Target, ferrous iron transport protein A from Clostridiaceae: MKTLANLKPGQHGVVRELTAEGAVKQRFLDMGITRGVTITLERRAPFGDPLAVRLRGYSLSLRKDEAQKICLEDWT

Starting nanobody (VHH), numbered sequentially along the chain: QVQLQESGGGLVQPGGSLRLSCAASGSISRYNVLGWYRQPPGKQREWVATILRGGQTIYADSVKGRFAISRDNAKNTVYLQMNDLKPEDTAVYYCNALRDTRDSWGQGTQVTVSS

Folding the sequences together gives this model.
């Protein structure tokens, strides 16, 4: 299963599923991370965490463990 | 599905200000993401500003410090305050609203910055 955490900088995918539940899932939705959105990994911090991602034209910072809960399809 | 109507566009001199409004046909308090996009003449639509449900605002680098997005849930309206306008800000400005997985778009309002 491919997740946002598996992308390399410059790669993108379409959100298929969020495996987070409860308040964590709601936080993703409130940030615009929804099924069908295209997300691009822009870069990783020097220790591989956090990740800078782009969606809907704007950038967000995500922890690697958060990104592991964002399943993608149609990547790269 | 909410309907969105932008207003407040017009012709303005460089250095001037405009406030764009986006009136929604229903409650905006439940919308995850509200934002402004623009399409300059002959160019692709580009993102300008976003306000998230929790109140965080995010801006494109080209407008940071000059534009301010806000929302008034009581009036079901999203605003874009545009200050220190420049010719490159000339575009049709579109309001966007996301609820769950569904996007709604306005028809746009023209902003022209010309000396």
């Amino acid at each position: 299963m491919k997740t946002l955490a598996n992308l390399k900088p410059g790669q993108h995918g379409v959100v298929r599923e969020l495996t987070a539940e409860g308040a964590v899932k709601q936080r993703f939705l409130d940030m615009g991370i929804t099924r069908g959105v295209t997300i691009t990994l822009e870069r990783r911090a020097p220790f591989g965490d956090p990740l800078a991602v782009r969606l809907r034209g704007y950038s967000l910072s995500l922890r690697k463990d958060e990104a592991q809960k964002i399943c993608l399809e149609d990547w790269t | 599905q909410v309907q969105l109507q932008e207003s407040g566009g017009g012709l303005v001199q460089p250095g001037g200000s405009l406030r764009l409004s986006c009136a929604a046909s229903g409650s905006i308090s439940r919308y995850n993401v509200l934002g402004w996009y623009r399409q300059p003449p002959g160019k692709q639509r580009e993102w300008v500003a976003t306000i998230l449900r929790g109140g965080q605002t995010i801006y494109a680098d080209s407008v940071k410090g000059r534009f301010a997005i806000s929302r008034d849930n009581a009036k079901n309206t999203v605003y874009l305050q545009m200050n220190d306008l420049k010719p490159e800000d000339t575009a049709v400005y579109y309001c966007n609203a996301l609820r769950d997985t569904r996007d709604s778009w306005g028809q746009g309002t023209q902003v022209t910055v010309s000396s």

All structures and binding effects described here are predicted by computation, and none has been measured in the laboratory.

## Variant 1: N32D/L98I/D100T

The starting nanobody is the first lead. Its CDR1 residue N32 rests against the target's helical L29 and D30, while in CDR3, L98 meets target R56 and D100 grazes target T34. The predicted effect of these substitutions is negative, and they are dropped. No reliable binding pose emerges. An aspartate beside target D30 could be repelled, but the cause is not isolated.

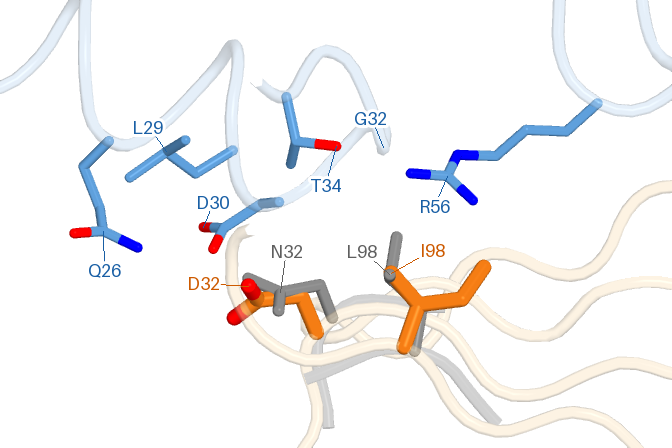
N32D and L98I near target L29, D30 and R56, with old side chains gray, new ones orange and target residues blue. Throughout, dashed lines are the polar contacts of just the one model drawn; the discussion ignores those that don't recur across predictions.

## Variant 2: L98M

Binder L98 lies against R56 in a target loop. Methionine here is computed to be unfavorable, so leucine stays. The complex cannot be modelled with confidence; perhaps a flexible, unbranched chain supports the arginine less well than a branched one.

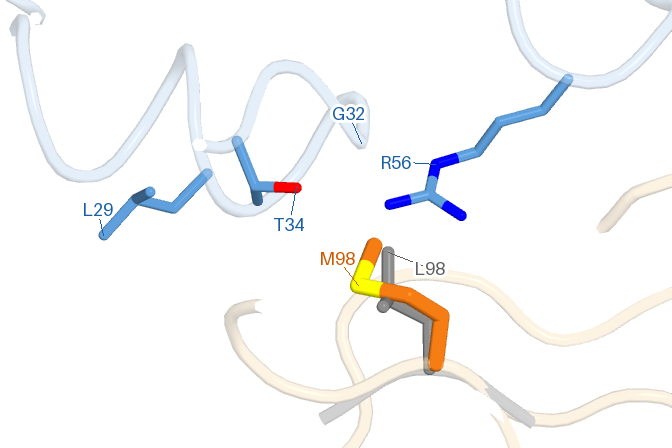
L98M near target G32, T34 and R56.

## Variant 3: T50L/D103Q

T50 in CDR2 contacts Y58 on a target strand, and D103 in CDR3 forms a salt bridge with target R56. This variant is expected to be a weaker binder and is set aside. Its placement is uncertain. Glutamine cannot supply the charge for a salt bridge, and leucine may crowd the tyrosine, so either could be responsible.

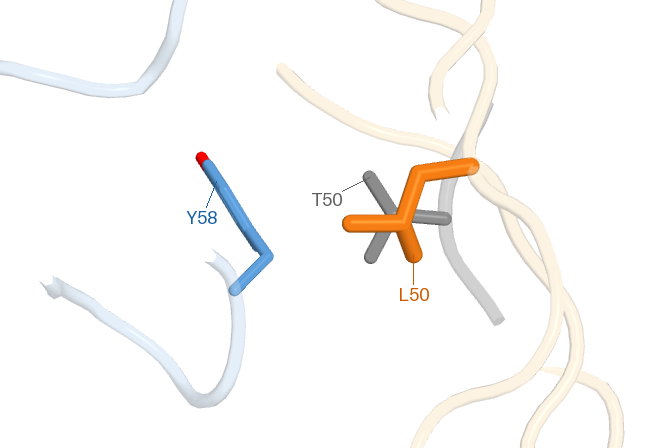
T50L beside target Y58.

## Variant 4: R53G

R53 in CDR2 leans on target D30 and forms a salt bridge with it. Glycine is predicted to be strongly advantageous, and this variant becomes the current lead.

G53 makes a backbone-to-backbone hydrogen bond with D30. Binder L52 also gains contact with target Y58, while binder V33 largely loses it. Removing the side chain probably lets the loop settle closer to the helix. Exposed salt bridges often contribute little, because water competes for both charges.

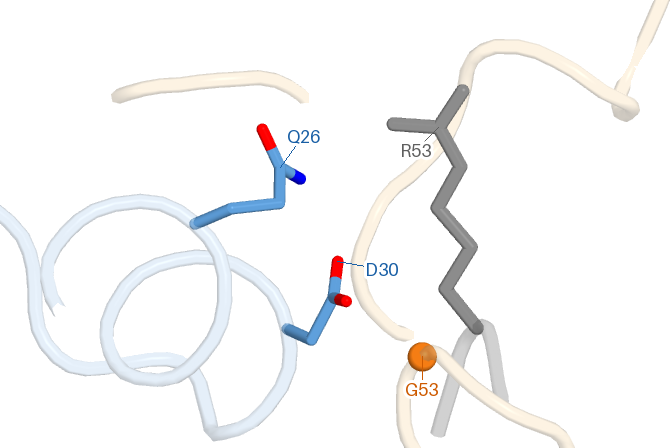
R53G near target Q26 and D30.

## Variant 5: N32F/V33I/D100T

In the current lead, N32 touches target L29, its neighbor V33 lightly brushes target L29 through G32 and Y58, and D100 skims target T34. The combination is computed to be unfavorable and is not kept.

F32 finds no lasting partner, I33 meets target Y58, and T100 just reaches target R56. Binder W47 gains target S59, and binder L52 and I58 gain target L60, but the T50 contact with Y58 and the D103 salt bridge disappear. The bulkier CDR1 may shift the nanobody, trading useful contacts for poorer ones.

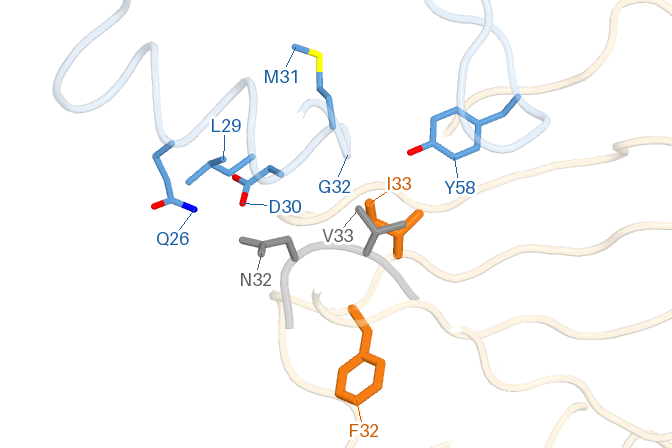
V33I and N32F near target L29, D30, M31 and Y58.

## Variant 6: L98I/R102Y

Within CDR3, L98 sits against target G32 and R56, whereas R102 has no persistent contact. The predicted effect is positive, and both substitutions enter the current lead.

I98 keeps only the R56 contact, and Y102 remains unengaged, so the contacts do not explain the gain. Isoleucine might stiffen the loop, or losing an arginine might ease the approach to the positively charged R56.

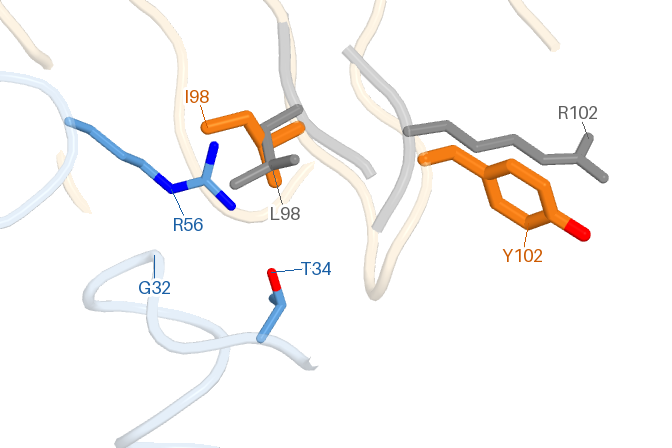
L98I and R102Y with target G32, T34 and R56.

## Variant 7: Y31F/I58L

Y31 in CDR1 makes no sustained contact, and the binder's I58, in CDR2, lies against the target's Y58. The pair is predicted to be tolerated, with essentially no change, and the current lead stays. F31 is likewise uninvolved and L58 keeps the tyrosine contact, as suits an exchange between similar hydrophobic side chains.

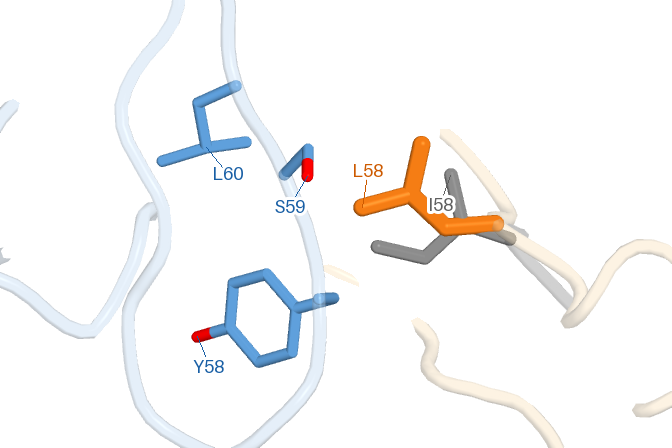
I58L beside target Y58, S59 and L60.

## Variant 8: L52S

L52 in CDR2 spans target M31 and Y58, linking helix and strand. Serine is predicted to be severely damaging, so leucine is retained.

S52 touches target D30 instead, and the hydrogen bonds from binder N32 and G53 to D30 both vanish. A small polar residue cannot cover these hydrophobic side chains, and leucine probably also holds its neighbors in position for hydrogen bonding.

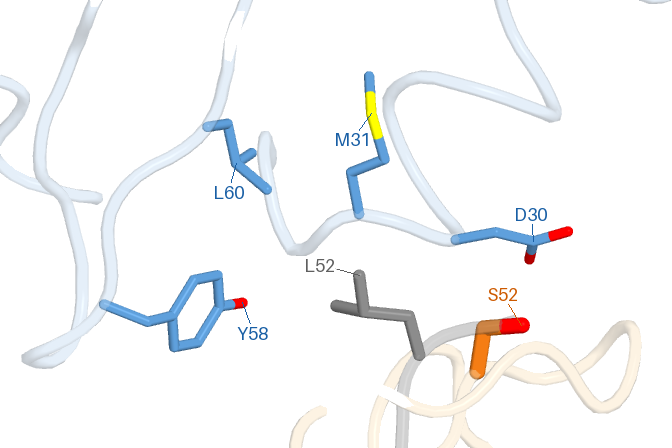
L52S near target D30, M31, Y58 and L60.

## Variant 9: N32F/G53H/D100M

Binder N32 contacts target L29 and hydrogen-bonds to D30, G53 bonds to the D30 backbone, and D100 grazes target L29 and T34. A much weaker binder is expected, and the variant is discarded. No dependable pose is found. All the new side chains are larger, so crowding near the helix is plausible, though none can be singled out.

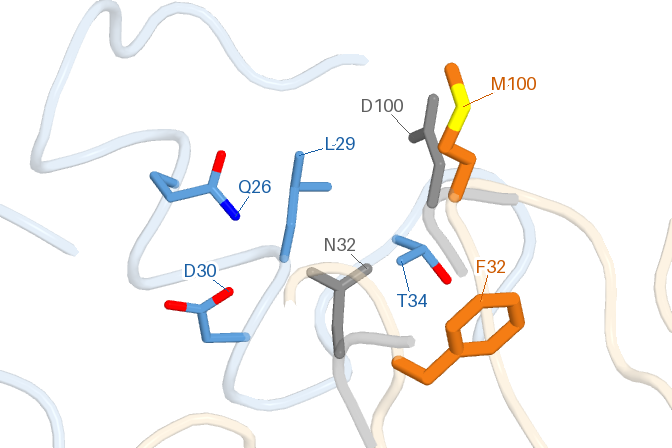
D100M and N32F near target L29, D30 and T34.

## Variant 10: G53Y/D103N

These substitutions replace G53, which bonds to the backbone of target D30, and D103, the charged partner of target R56. The predicted effect is strongly negative, leaving the current lead unchanged.

Y53 rests on D30 without the backbone bond, binder N32 also presses against D30, and N103 only skims R56. Giving up both the hydrogen bond and the salt bridge likely outweighs the added packing.

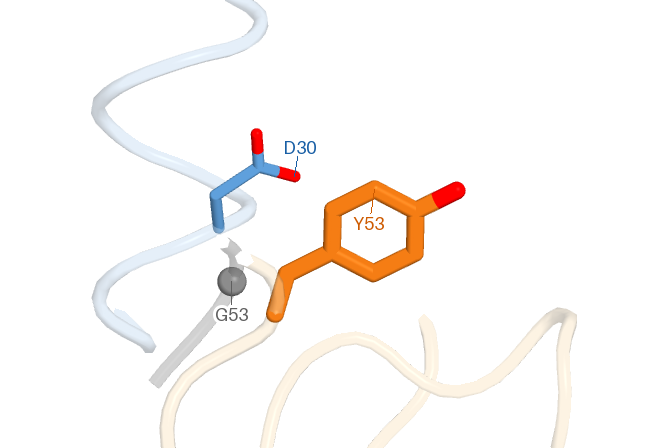
G53Y beside target D30.

## Variant 11: N32S

Binder N32 touches target L29 and hydrogen-bonds to D30. Serine is computed to be about neutral and is not adopted. It hydrogen-bonds to the L29 backbone instead, suggesting that one small polar residue can stand in for another here.

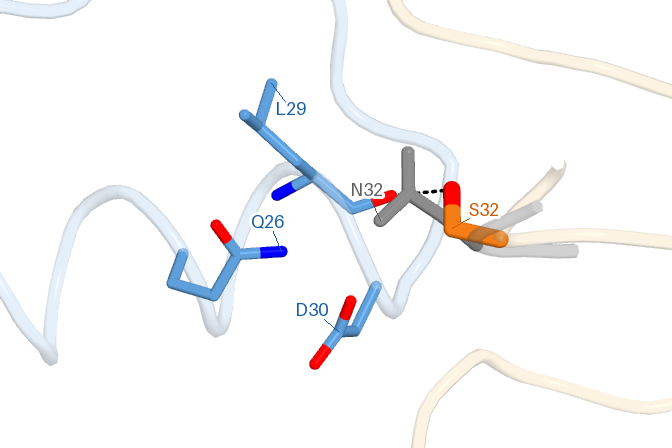
N32S near target Q26, L29 and D30.

## Variant 12: G53Y/I58L/T101Y

Binder G53 holds the backbone of target D30, I58 meets target Y58, and T101 in CDR3 brushes the target loop at T34 and R35. Together the substitutions are computed to be highly unfavorable, and none is kept.

Y101 now lies against T34 and R35, L58 retains Y58, and binder N32 and V33 gain packing with target D30 and M31, respectively. However, Y53 again touches D30 without the backbone bond. That loss, shared with variant 10, is the likeliest cause, and extra contacts do not offset it.

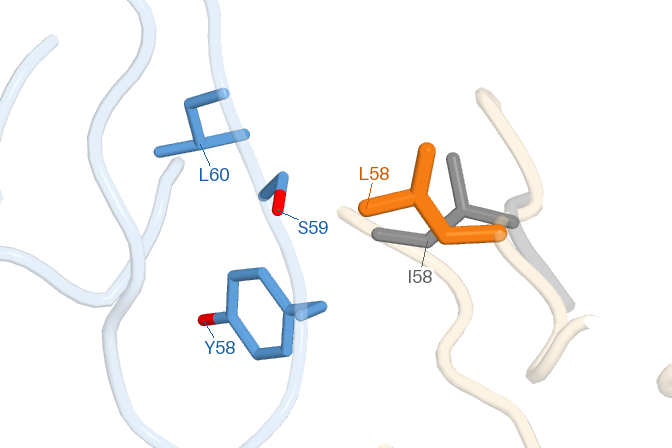
I58L with target Y58, S59 and L60.

## Variant 13: V33P/I58L/D103E

Binder V33 only brushes target L29 through G32 and Y58, I58 contacts target Y58, and D103 pairs with target R56. This set is predicted to be advantageous and is carried forward as the current lead.

P33 nestles against target D30, M31 and G32, L58 keeps Y58, and E103 preserves the salt bridge, although binder N32 loses its contacts with L29 and D30. Proline's rigid ring may fit the end of the helix well, but the longer glutamate could also help.

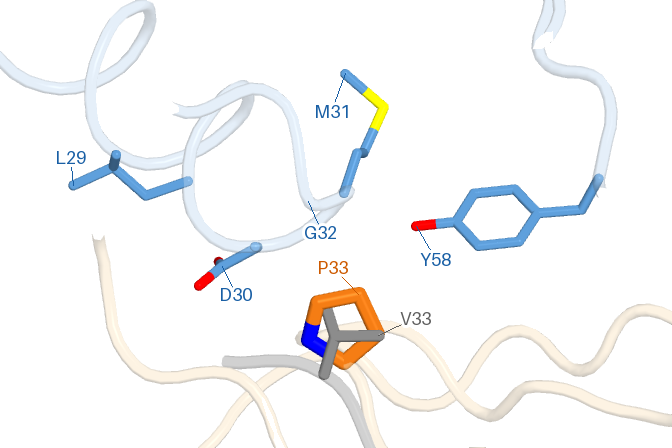
V33P near target D30, M31, G32 and Y58.

## Variant 14: P33V/L58E

Binder P33 covers target D30, M31 and G32, and L58 lies against target Y58. The variant is expected to bind far more weakly and is rejected. Its pose cannot be assigned with confidence. Earlier leads accommodated valine at 33, so suspicion falls mainly on placing a charge against the aromatic ring.

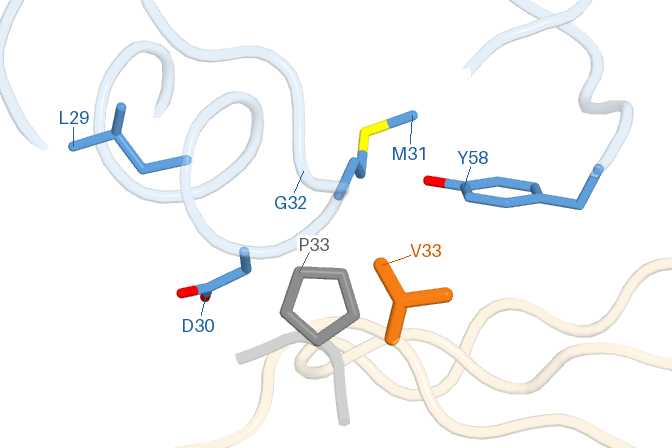
P33V near target L29, D30, M31 and G32.

## Variant 15: P33V/G53R

Starting residues return in place of P33, which sits on target D30 through G32, and G53, which bonds to the D30 backbone. This is predicted to be very damaging, and the current lead stands.

V33 meets target Y58, binder N32 regains L29 and D30, and R53 restores its salt bridge with D30 while losing the backbone bond. This mirrors variant 4, suggesting again that close backbone approach matters more than that charge pair.

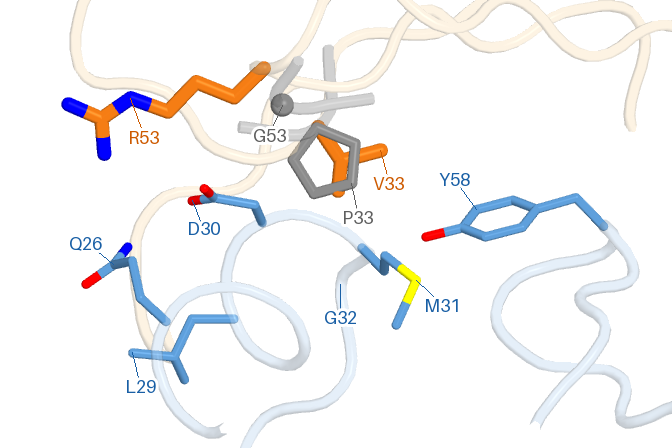
P33V and G53R near target D30, M31 and Y58.

## Variant 16: L58T

The binder's L58 rests against the target's Y58. Threonine has a large negative predicted effect and is not retained.

T58 merely grazes target S59. Binder L52 also loses Y58, P33 shifts from target D30 toward Y58, and N32 touches D30. Threonine is probably too short and polar to cover the ring, allowing the surrounding contacts to rearrange.

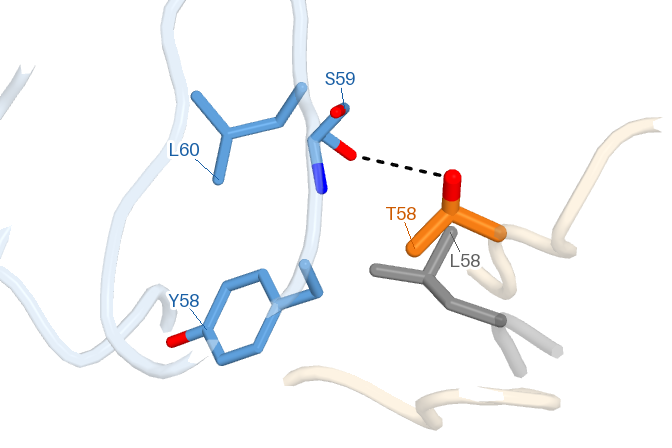
L58T beside target Y58, S59 and L60.

## Variant 17: P33V/I98L/E103D

Binder P33 contacts target D30 through G32, while I98 and E103 both engage target R56. Restoring the starting residues is computed to be unfavorable, so the current lead is kept.

V33 makes only glancing contacts, L98 touches target G32 and R56, and D103 maintains the salt bridge. Binder N32 recovers L29 and D30, but the backbone hydrogen bond between binder D100 and target T34 is lost. Looser seating of CDR1 and CDR3 may explain the decline.

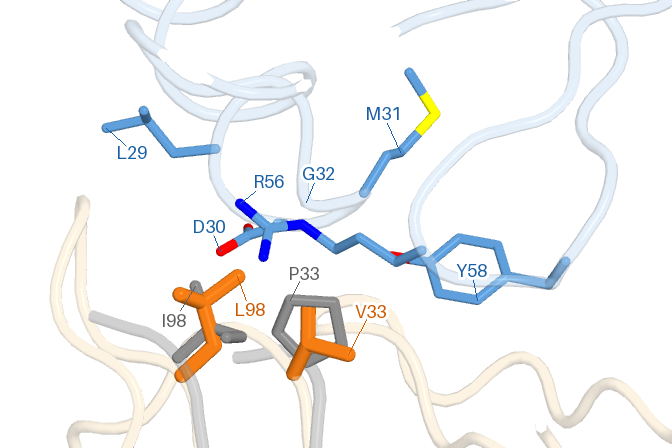
P33V and I98L near target D30, M31, G32 and R56.

## The final design

The best design is variant 13, which carries V33P/R53G/I58L/L98I/R102Y/D103E. It has a confidently modelled interface and is predicted to bind far better than the starting nanobody.

Final sequence: QVQLQESGGGLVQPGGSLRLSCAASGSISRYNPLGWYRQPPGKQREWVATILGGGQTLYADSVKGRFAISRDNAKNTVYLQMNDLKPEDTAVYYCNAIRDTYESWGQGTQVTVSS

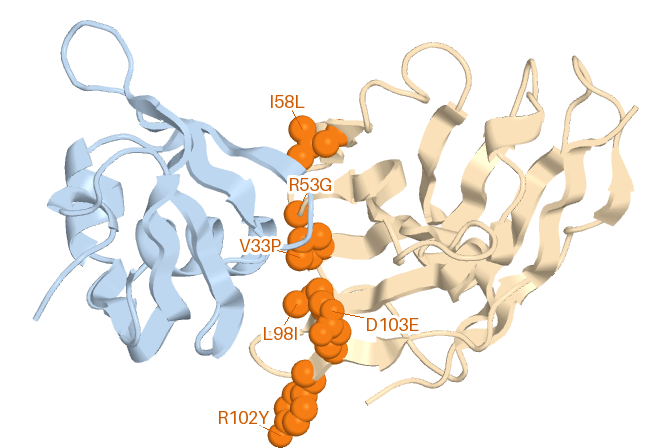
The final complex, with the target pale blue, the binder pale orange and side chains that differ from the start as orange spheres.

## What this target wants

At the end of the target helix, the predictions favor close approach: binder G53 bonding to the D30 backbone and, less certainly, P33 against D30 through G32. Every design with arginine, histidine or tyrosine at 53 fares much worse than its glycine-bearing comparison. Binder position 32 accepts asparagine or serine.

Around target M31 and Y58, the predictions favor hydrophobic cover, with leucine at binder position 52 and leucine or isoleucine at 58. Framework W47 and CDR2 T50 also contact the tyrosine.

At target R56, they favor a branched hydrophobic residue at binder position 98 and an acidic one at 103, although neutral replacements at 103 appear only in combinations. Framework Y37 hydrogen-bonds to the R56 backbone, and binder D100 adds a backbone hydrogen bond with target T34.

The predictions argue for avoiding bulk at binder position 53, small polar residues at 52 or 58, and methionine at 98, and more tentatively phenylalanine at 32, a charge at 58 or loss of the charge at 103.